# A nanobody against an SsfX3-like N-terminal domain

A proline lies in a loop of the target, an SsfX3-like N-terminal domain-containing protein from Nesterenkonia. Its ring offers a small nonpolar surface beside strands that carry both greasy and acidic side chains.

Target sequence: MRLSAEALAPLLHGALEHEVTSRGLLPWRLPAAARRQTTDPGVARVAAEPSGVHLDFRTEATDIVLLTHPTRELTGDEAVDAAVYDVVVDGELYAQLRAPVQGVGTTRRGDPITGEVASTGGADARIELLPLPPGTHDVQIWLPHEERTELIGLETDAELSPSVAAGKTRWLHHGSSISHGFAVSHPTGT

Starting nanobody: QVQLQESGGGLVQAGGSLRLSCAASGSISDSYYWGWYRQAPGKLRELVAAINSQGSANYADSVKGRFTISRDNAKNTVYLQMNSLKAEDTAVYYCNARKLPIDGREDYWGQGTQVTVSS

The two are predicted to dock like this:
């Protein structure tokens, strides 16, 4: 079955508010009033980038695909790095999913000499969760903090409901992380 | 129709290594993801490792750091590199390929290959 972006709104945590866009749901860290008052594009871009934003739900699903549209800001010949989504199952890190890069999302690339910005659009991202264990689980999907992420919807083989244990996870509550040897793009690095 | 063929199982001493292969017959798109499962006598089948179409992988805690899943899309083949094998790794290992999920009716299993780890 496919869930719309609106169906994901009750599952969304860690955002101050969210905006309904033509693609779906964009989480924000700044209130709408503060966004309208700023003229600095860097501030608005940072406020839209999800840091600590996650979906939190209970399910019996085995298969889940999250549909998103990322927007990135790059300079010059800077390479597009794959964004990382962390999947937490029953309070433990289950997987780290690299988003597809080629032909995916919106890339805004600035020329460091002229200051001109070129925007290249691409397809929506399909974030394929690795198979969940059998039975009922509390699942969190943590969004990458380095890019703006529009939530479009979710494909699943079972219903999702709000988690009774929402907002409780062992690896995020102390600033400590599960050791996995990866760099600063990991959401727990905040 | 897809058929999966495992190979590379056998008898190995504890601390040794094996590499399992699973080749698909017929055409498999890049949108499939793969898993290795195992079943020891008297136990339920368990996920060992999975890899999605984008190359992200997950491992059971019992094999993390010792096993590595990889895929070669050009050969329609998935591999499980098993290092530092333990007696507890003795099982039948099954390859799984699956297409995601809205019409999630395409779920393929291999016949299994025996891995036996002697002390």
């Amino acid at each position: 079955m496919r869930l719309s972006a609106e169906a994901l709104a009750p599952l969304l945590h860690g955002a101050l508010e969210h905006e309904v866009t033509s693609r779906g749901l964009l989480p924000w860290r700044l209130p709408a009033a503060a966004r309208r008052q700023t003229t600095d594009p860097g501030v608005a871009r940072v406020a839209a980038e999800p840091s600590g934003v996650h979906l939190d739900f209970r399910t019996e699903a085995t298969d889940i695909v999250l549909l998103t549209h990322p927007t990135r800001e790059l300079t010059g010949d800077e390479a597009v790095d794959a964004a990382v989504y962390d999947v937490v199952v029953d309070g433990e890190l289950y997987a780290q999913l690299r988003a597809p890069v080629q032909g995916v999302g919106t890339t805004r690339r600035g020329d460091p000499i002229t200051g001109e910005v070129a925007s290249t659009g691409g397809a929506d991202a399909r974030i394929e969760l690795l198979p969940l264990p059998p039975g009922t689980h509390d699942v969190q999907i943590w969004l990458p903090h380095e890019e703006r992420t529009e939530l479009i919807g979710l494909e699943t083989d079972a219903e999702l409901s709000p988690s009774v244990a929402a907002g409780k996870t062992r690896w995020l509550h102390h600033g400590s992380s599960i050791s996995h040897g990866f760099a600063v793009s990991h959401p727990t690095g905040t | 129709q897809v058929q999966l063929q495992e190979s590379g199982g056998g008898l190995v001493q504890a601390g040794g290594s094996l590499r399992l292969s699973c080749a698909a017959s017929g055409s498999i798109s890049d949108s499939y993801y793969w898993g290795w499962y195992r079943q020891a006598p008297g136990k339920l089948r368990e996920l060992v490792a999975a890899i999605n179409s984008q190359g992200s992988a997950n491992y059971a805690d019992s094999v993390k750091g010792r096993f590595t899943i990889s895929r070669d899309n050009a050969k329609n083949t998935v591999y499980l590199q098993m290092n530092s094998l333990k007696a507890e790794d003795t099982a039948v290992y099954y390859c799984n390929a699956r297409k995601l999920p809205i019409d999630g009716r395409e779920d393929y299993w291999g016949q299994g290959t025996q891995v036996t780890v002697s002390s």

Nothing here is measured in a laboratory: both the structures and the calls on each substitution come from prediction. Numbering is sequential along each chain, and residues belong to the nanobody unless marked as the target's.

Initially, Y33 in CDR1, A50 in CDR2 and R98 in CDR3 surround that proline, target P131. This design is the first lead, and each mutant is built on the current lead.

## R98G and P101H

The predicted interface for R98G with P101H is likely worse than the current lead's. In CDR3, R98 forms a salt bridge with target D63, and P101 rests on target V65 and E155. Glycine cannot supply that charge, and the mutant has no reliable pose. Both substitutions are dropped.

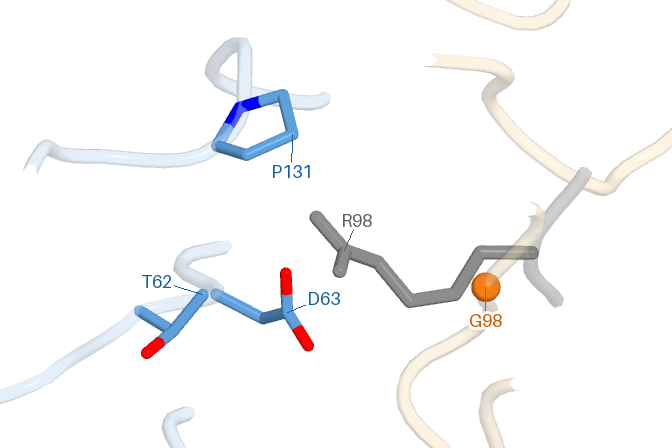
R98G near target T62, D63 and P131, with the old side chain gray, the new one orange and target residues blue. Each close-up shows one of several predicted models, with close polar atoms joined by dashes; some don't hold up in repeat predictions, and the text doesn't count them.

## S56N

Predicted binding strength for S56N seems higher than for the current lead, and it is kept. Both serine and asparagine at this CDR2 position lie against target L97 and hydrogen-bond to the backbone of target R98, so the contacts leave the gain unexplained.

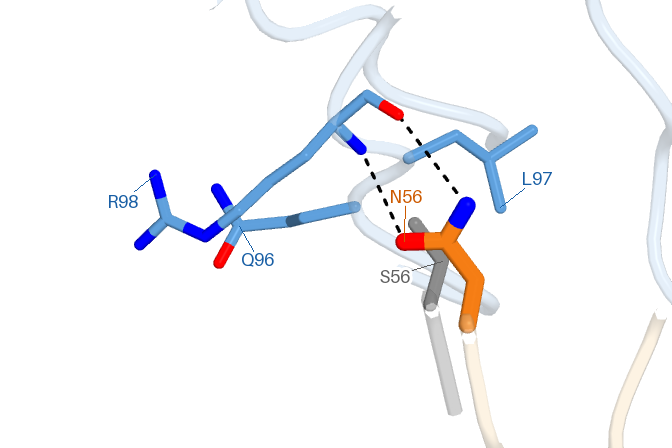
S56N beside target Q96, L97 and R98.

## Y33D, N52Y, P101Y and I102Y

The computed verdict on these four substitutions is reduced binding, and none is kept. Y33 and N52 lose their hydrogen bonds to target E128. The nanobody docks differently, with the new tyrosines against target H145, E146, R45 and A48.

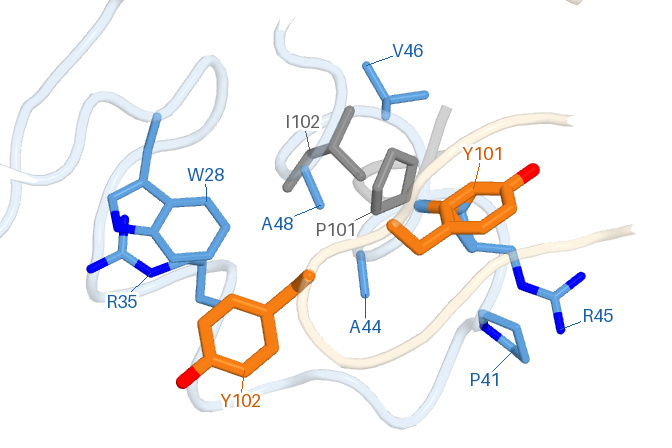
I102Y and P101Y near target R45 and A48, with the old binder laid onto the new pose.

## N58I and D103G

The modelled interface for N58I with D103G is likely better than the current lead's, and both carry forward. In CDR2, I58 gives up a hydrogen bond to the backbone of target Y94 and nestles against target Y94 and L130, a plausible nonpolar match. Position 103 makes no lasting contact either way, but may share the credit.

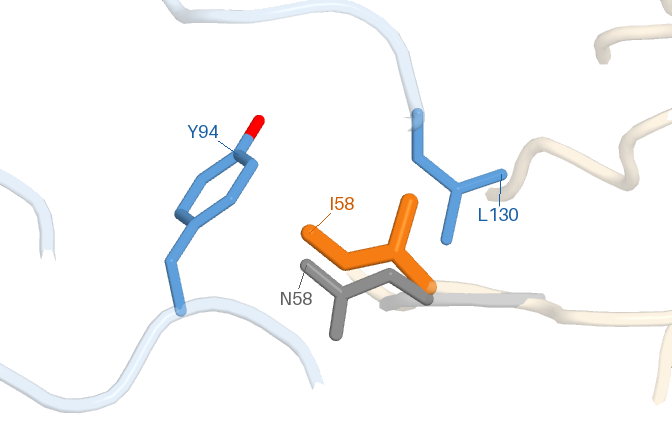
N58I beside target Y94 and L130.

## N56W, I58Y and I102R

Expected binding strength for this mutant seems far lower than for the current lead, which stays. No dependable pose emerges. Two large rings may crowd CDR2 where it meets target L97, Y94 and L130, though I102R in CDR3 could also contribute.

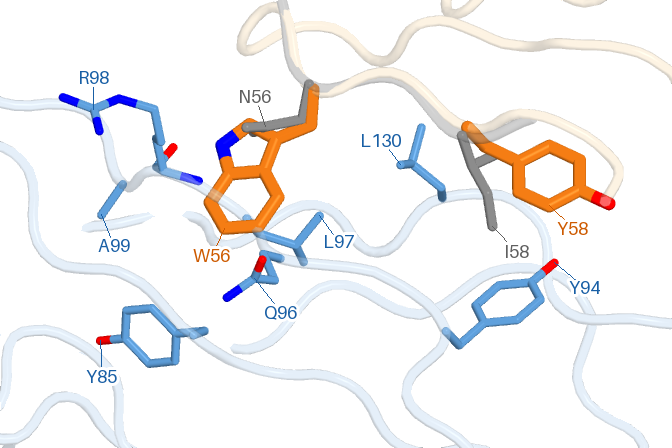
N56W and I58Y near target Y94, L97 and L130, laid onto the earlier pose.

## Y32N, Q54A and I102G

The predicted verdict on this trio is improved binding, and it becomes the lead. A54 sheds glutamine's contacts with target P100, R126 and E128, while N32 only grazes target E128 and G102 has no regular partner. Elsewhere, S31 gains hydrogen bonds to target R126 and E128, and Y33 meets target P131. Smaller side chains may let CDR1 settle closer.

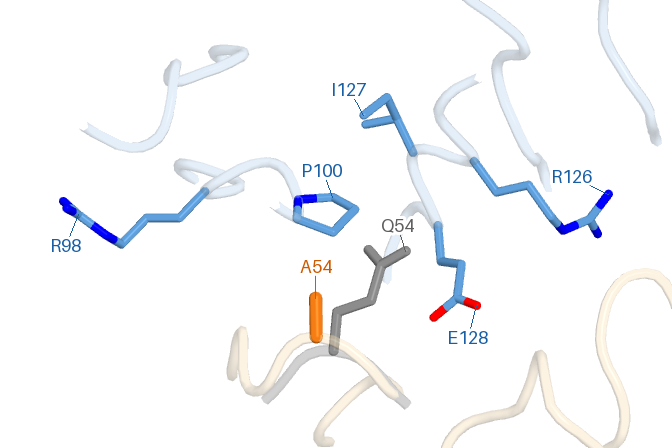
Q54A near target P100, R126 and E128.

## Y33T, P101R, G104I and R105A

The computed interface for this mutant is likely better than the current lead's, and all four substitutions are kept. T33 still touches target P131, I104 has no lasting contact, and A105 brushes target D157. R101 leaves target E155 to lie against target R126, despite their like charges.

S31 loses its hydrogen bonds, but L100 trades target E128 for target E155 and T156, and its backbone bonds to target R126. This reseating of CDR3 may underlie the gain.

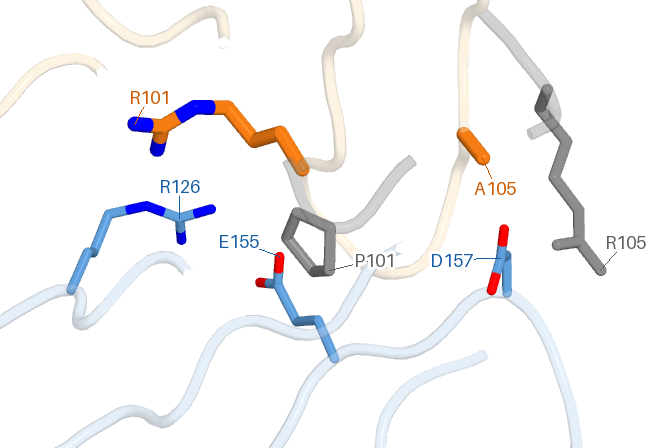
P101R and R105A near target R126, E155 and D157, with the old binder laid onto the new pose.

## T33K, N56S, R101V and G102E

Modelled binding strength for these substitutions seems far lower than for the current lead, and they are discarded. K33 gains a salt bridge with target D63 and S56 keeps its contacts, but the pose shifts. V101 leaves target R126, and E102 lacks glycine's backbone bond to target E155. A new salt bridge does not guarantee a better interface.

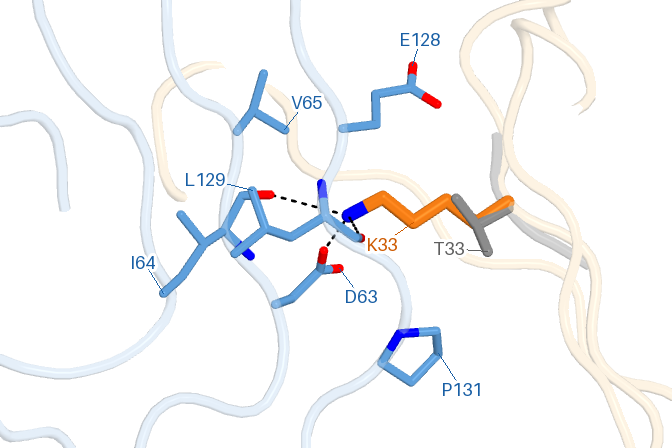
T33K near target D63, I64, E128 and L129.

## A57T

The computed verdict on A57T is essentially unchanged binding, so the lead keeps alanine. Either residue only skims target L130, suggesting that this CDR2 position contributes little.

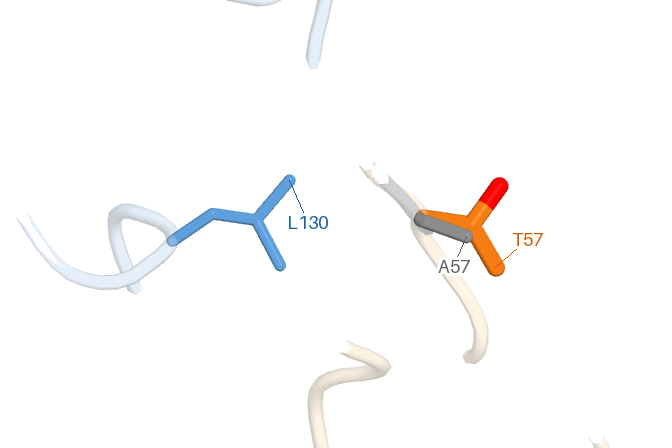
A57T beside target L130.

## A54D, N56R, L100G and A105D

The predicted interface for this mutant is likely far worse than the current lead's, and it is set aside without a credible pose. L100G removes a side chain that spans target D63, V65, E155 and T156. The new aspartates may also be unwelcome, particularly D105 near target D157.

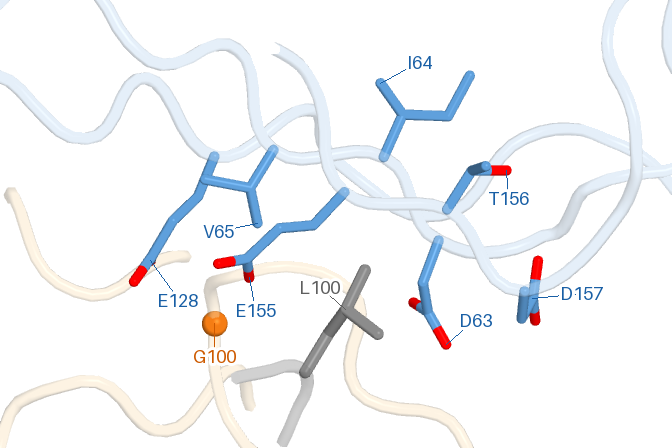
L100G near target D63, V65, E155 and T156, laid onto the earlier pose.

## S31N

Predicted binding strength for S31N seems about level with the current lead, which retains serine. This CDR1 position now only brushes target E128, and asparagine does the same.

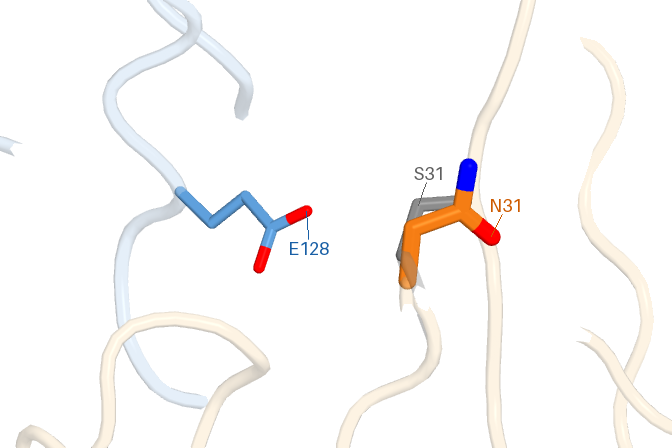
S31N beside target E128.

## T33D, L100F and G103V

The modelled verdict on these three is greatly reduced binding, and none survives. No pose is trustworthy. D33 puts a charge where threonine meets target P131, F100 enlarges a well-surrounded side chain, and V103 may disturb the backbone-to-backbone bond between G103 and target M1.

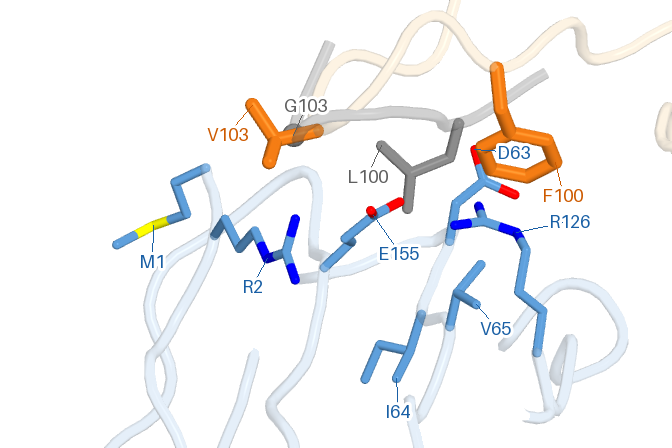
L100F and G103V near target M1, V65 and E155, laid onto the earlier pose.

## S31T, R101I and G102P

The expected interface for this mutant is likely far worse than the current lead's, which stands. T31 remains peripheral, but I101 loses contact with target R126. P102 touches target E155 without glycine's backbone bond, and L100 loses its own to target R126. A rigid proline may distort this stretch of CDR3.

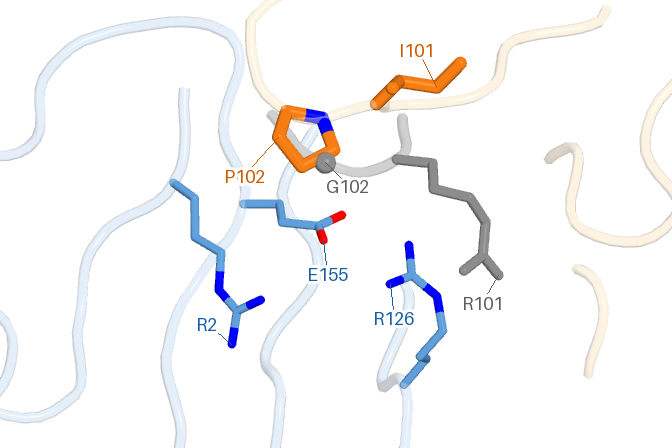
R101I and G102P near target R2, R126 and E155.

## A57E and I58W

Computed binding strength for A57E with I58W seems lower than for the current lead, so neither is adopted. W58 keeps target Y94 and L130 as partners and adds a hydrogen bond to the former's backbone, while E57 hardly reaches target L130. The contacts do not explain the loss.

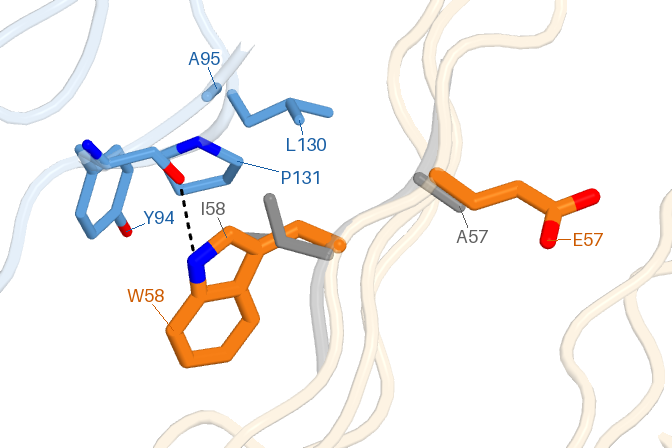
I58W and A57E beside target Y94 and L130.

## I51N and S53K

The predicted verdict on this CDR2 pair is sharply reduced binding, and the lead is unchanged. S53 hydrogen-bonds to target E128 through both backbone and side chain, whereas K53 makes neither bond despite its complementary charge. Position 51 stays marginal to target L130, though losing isoleucine could unsettle the nanobody's core.

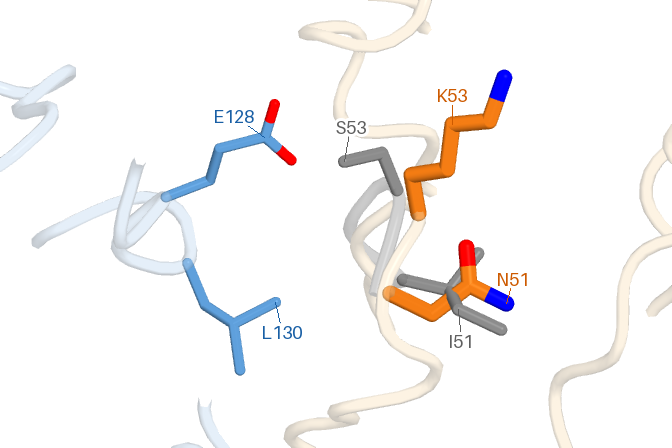
S53K and I51N near target E128 and L130.

## N56L, I58Y, R98W and A105H

The modelled interface for this mutant is likely far worse than the current lead's, and it is dropped with no convincing pose. W98 cannot form a salt bridge with target D63, and L56 has no polar side chain to offer the backbone of target R98. Y58 and H105 add bulk, so the cause remains open.

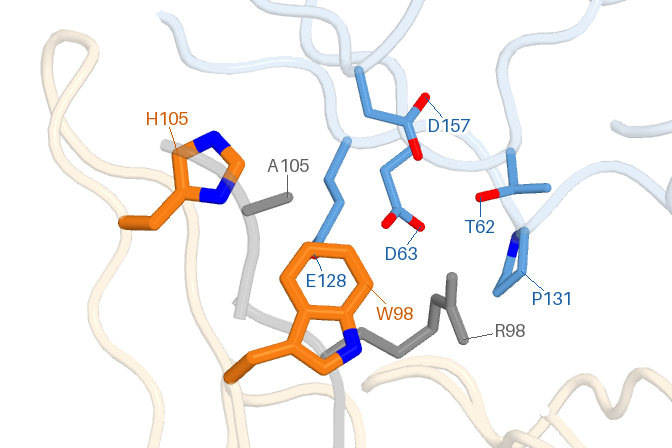
R98W and A105H near target D63, P131 and D157.

## S31R, N52G and R98G

Expected binding strength for this trio seems far lower than for the current lead, which remains. The glycines remove the N52 bond to the backbone of target E128 and the R98 salt bridge. The nanobody relocates, with G52 skirting target L16 and E17 and R31 finding no lasting partner.

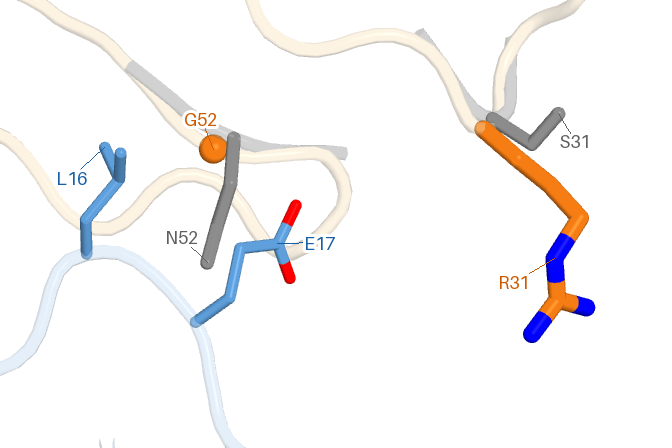
N52G and S31R with target L16 and E17, the old binder laid onto the new pose.

## T33I, L100F and G102L

The computed verdict on these substitutions is reduced binding, and they are not kept. I33 still meets target P131, and L102 preserves the backbone bond to target E155. F100 extends to target D157 but loses the backbone bond to target R126, perhaps because the larger ring displaces the loop.

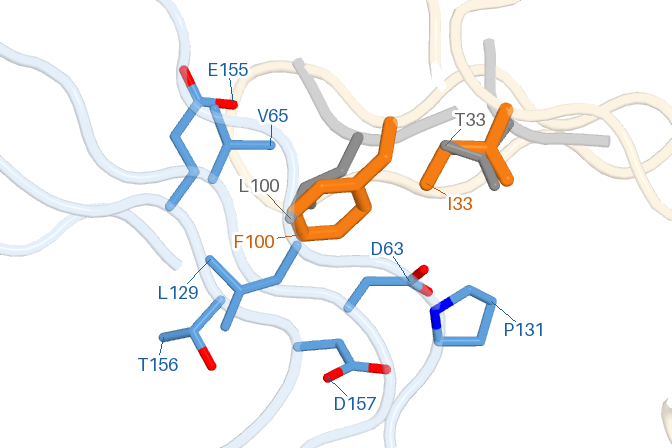
L100F and T33I near target V65, P131, E155 and D157.

## What the target asks of a binder

The best design carries Y32N, Y33T, Q54A, S56N, N58I, P101R, I102G, D103G, G104I and R105A. It has a confidently modelled interface and is predicted to bind far better than the start.

Final nanobody: QVQLQESGGGLVQAGGSLRLSCAASGSISDSNTWGWYRQAPGKLRELVAAINSAGNAIYADSVKGRFTISRDNAKNTVYLQMNSLKAEDTAVYYCNARKLRGGIAEDYWGQGTQVTVSS

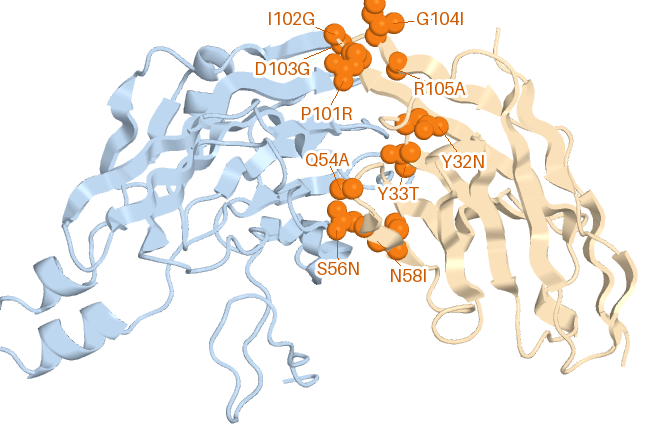
The final complex, target pale blue and nanobody pale orange, with side chains that differ from the start as orange spheres.

The predictions favor compact polar residues in CDR2: N52 and S53 for target E128, and N56 for the backbone of target R98. Beside them, aliphatic I58 suits target Y94 and L130, while small T33 and A50 cover target P131.

In CDR3, they favor positively charged R98 opposite target D63, leucine at 100 against target V65, and glycines at 102 and 103, whose backbones bond to target E155 and M1. R101 belongs to this arrangement despite its like-charged neighbor, target R126. Positions 31 and 57 tolerate modest polar substitutions.

Most substitutions are tested in groups, so the cautions are inferences. The predictions argue against removing R98 or the hydrogen bonds to target E128, placing a charge at 33, stiffening 102 with proline, or putting aromatic rings at 58 or 100.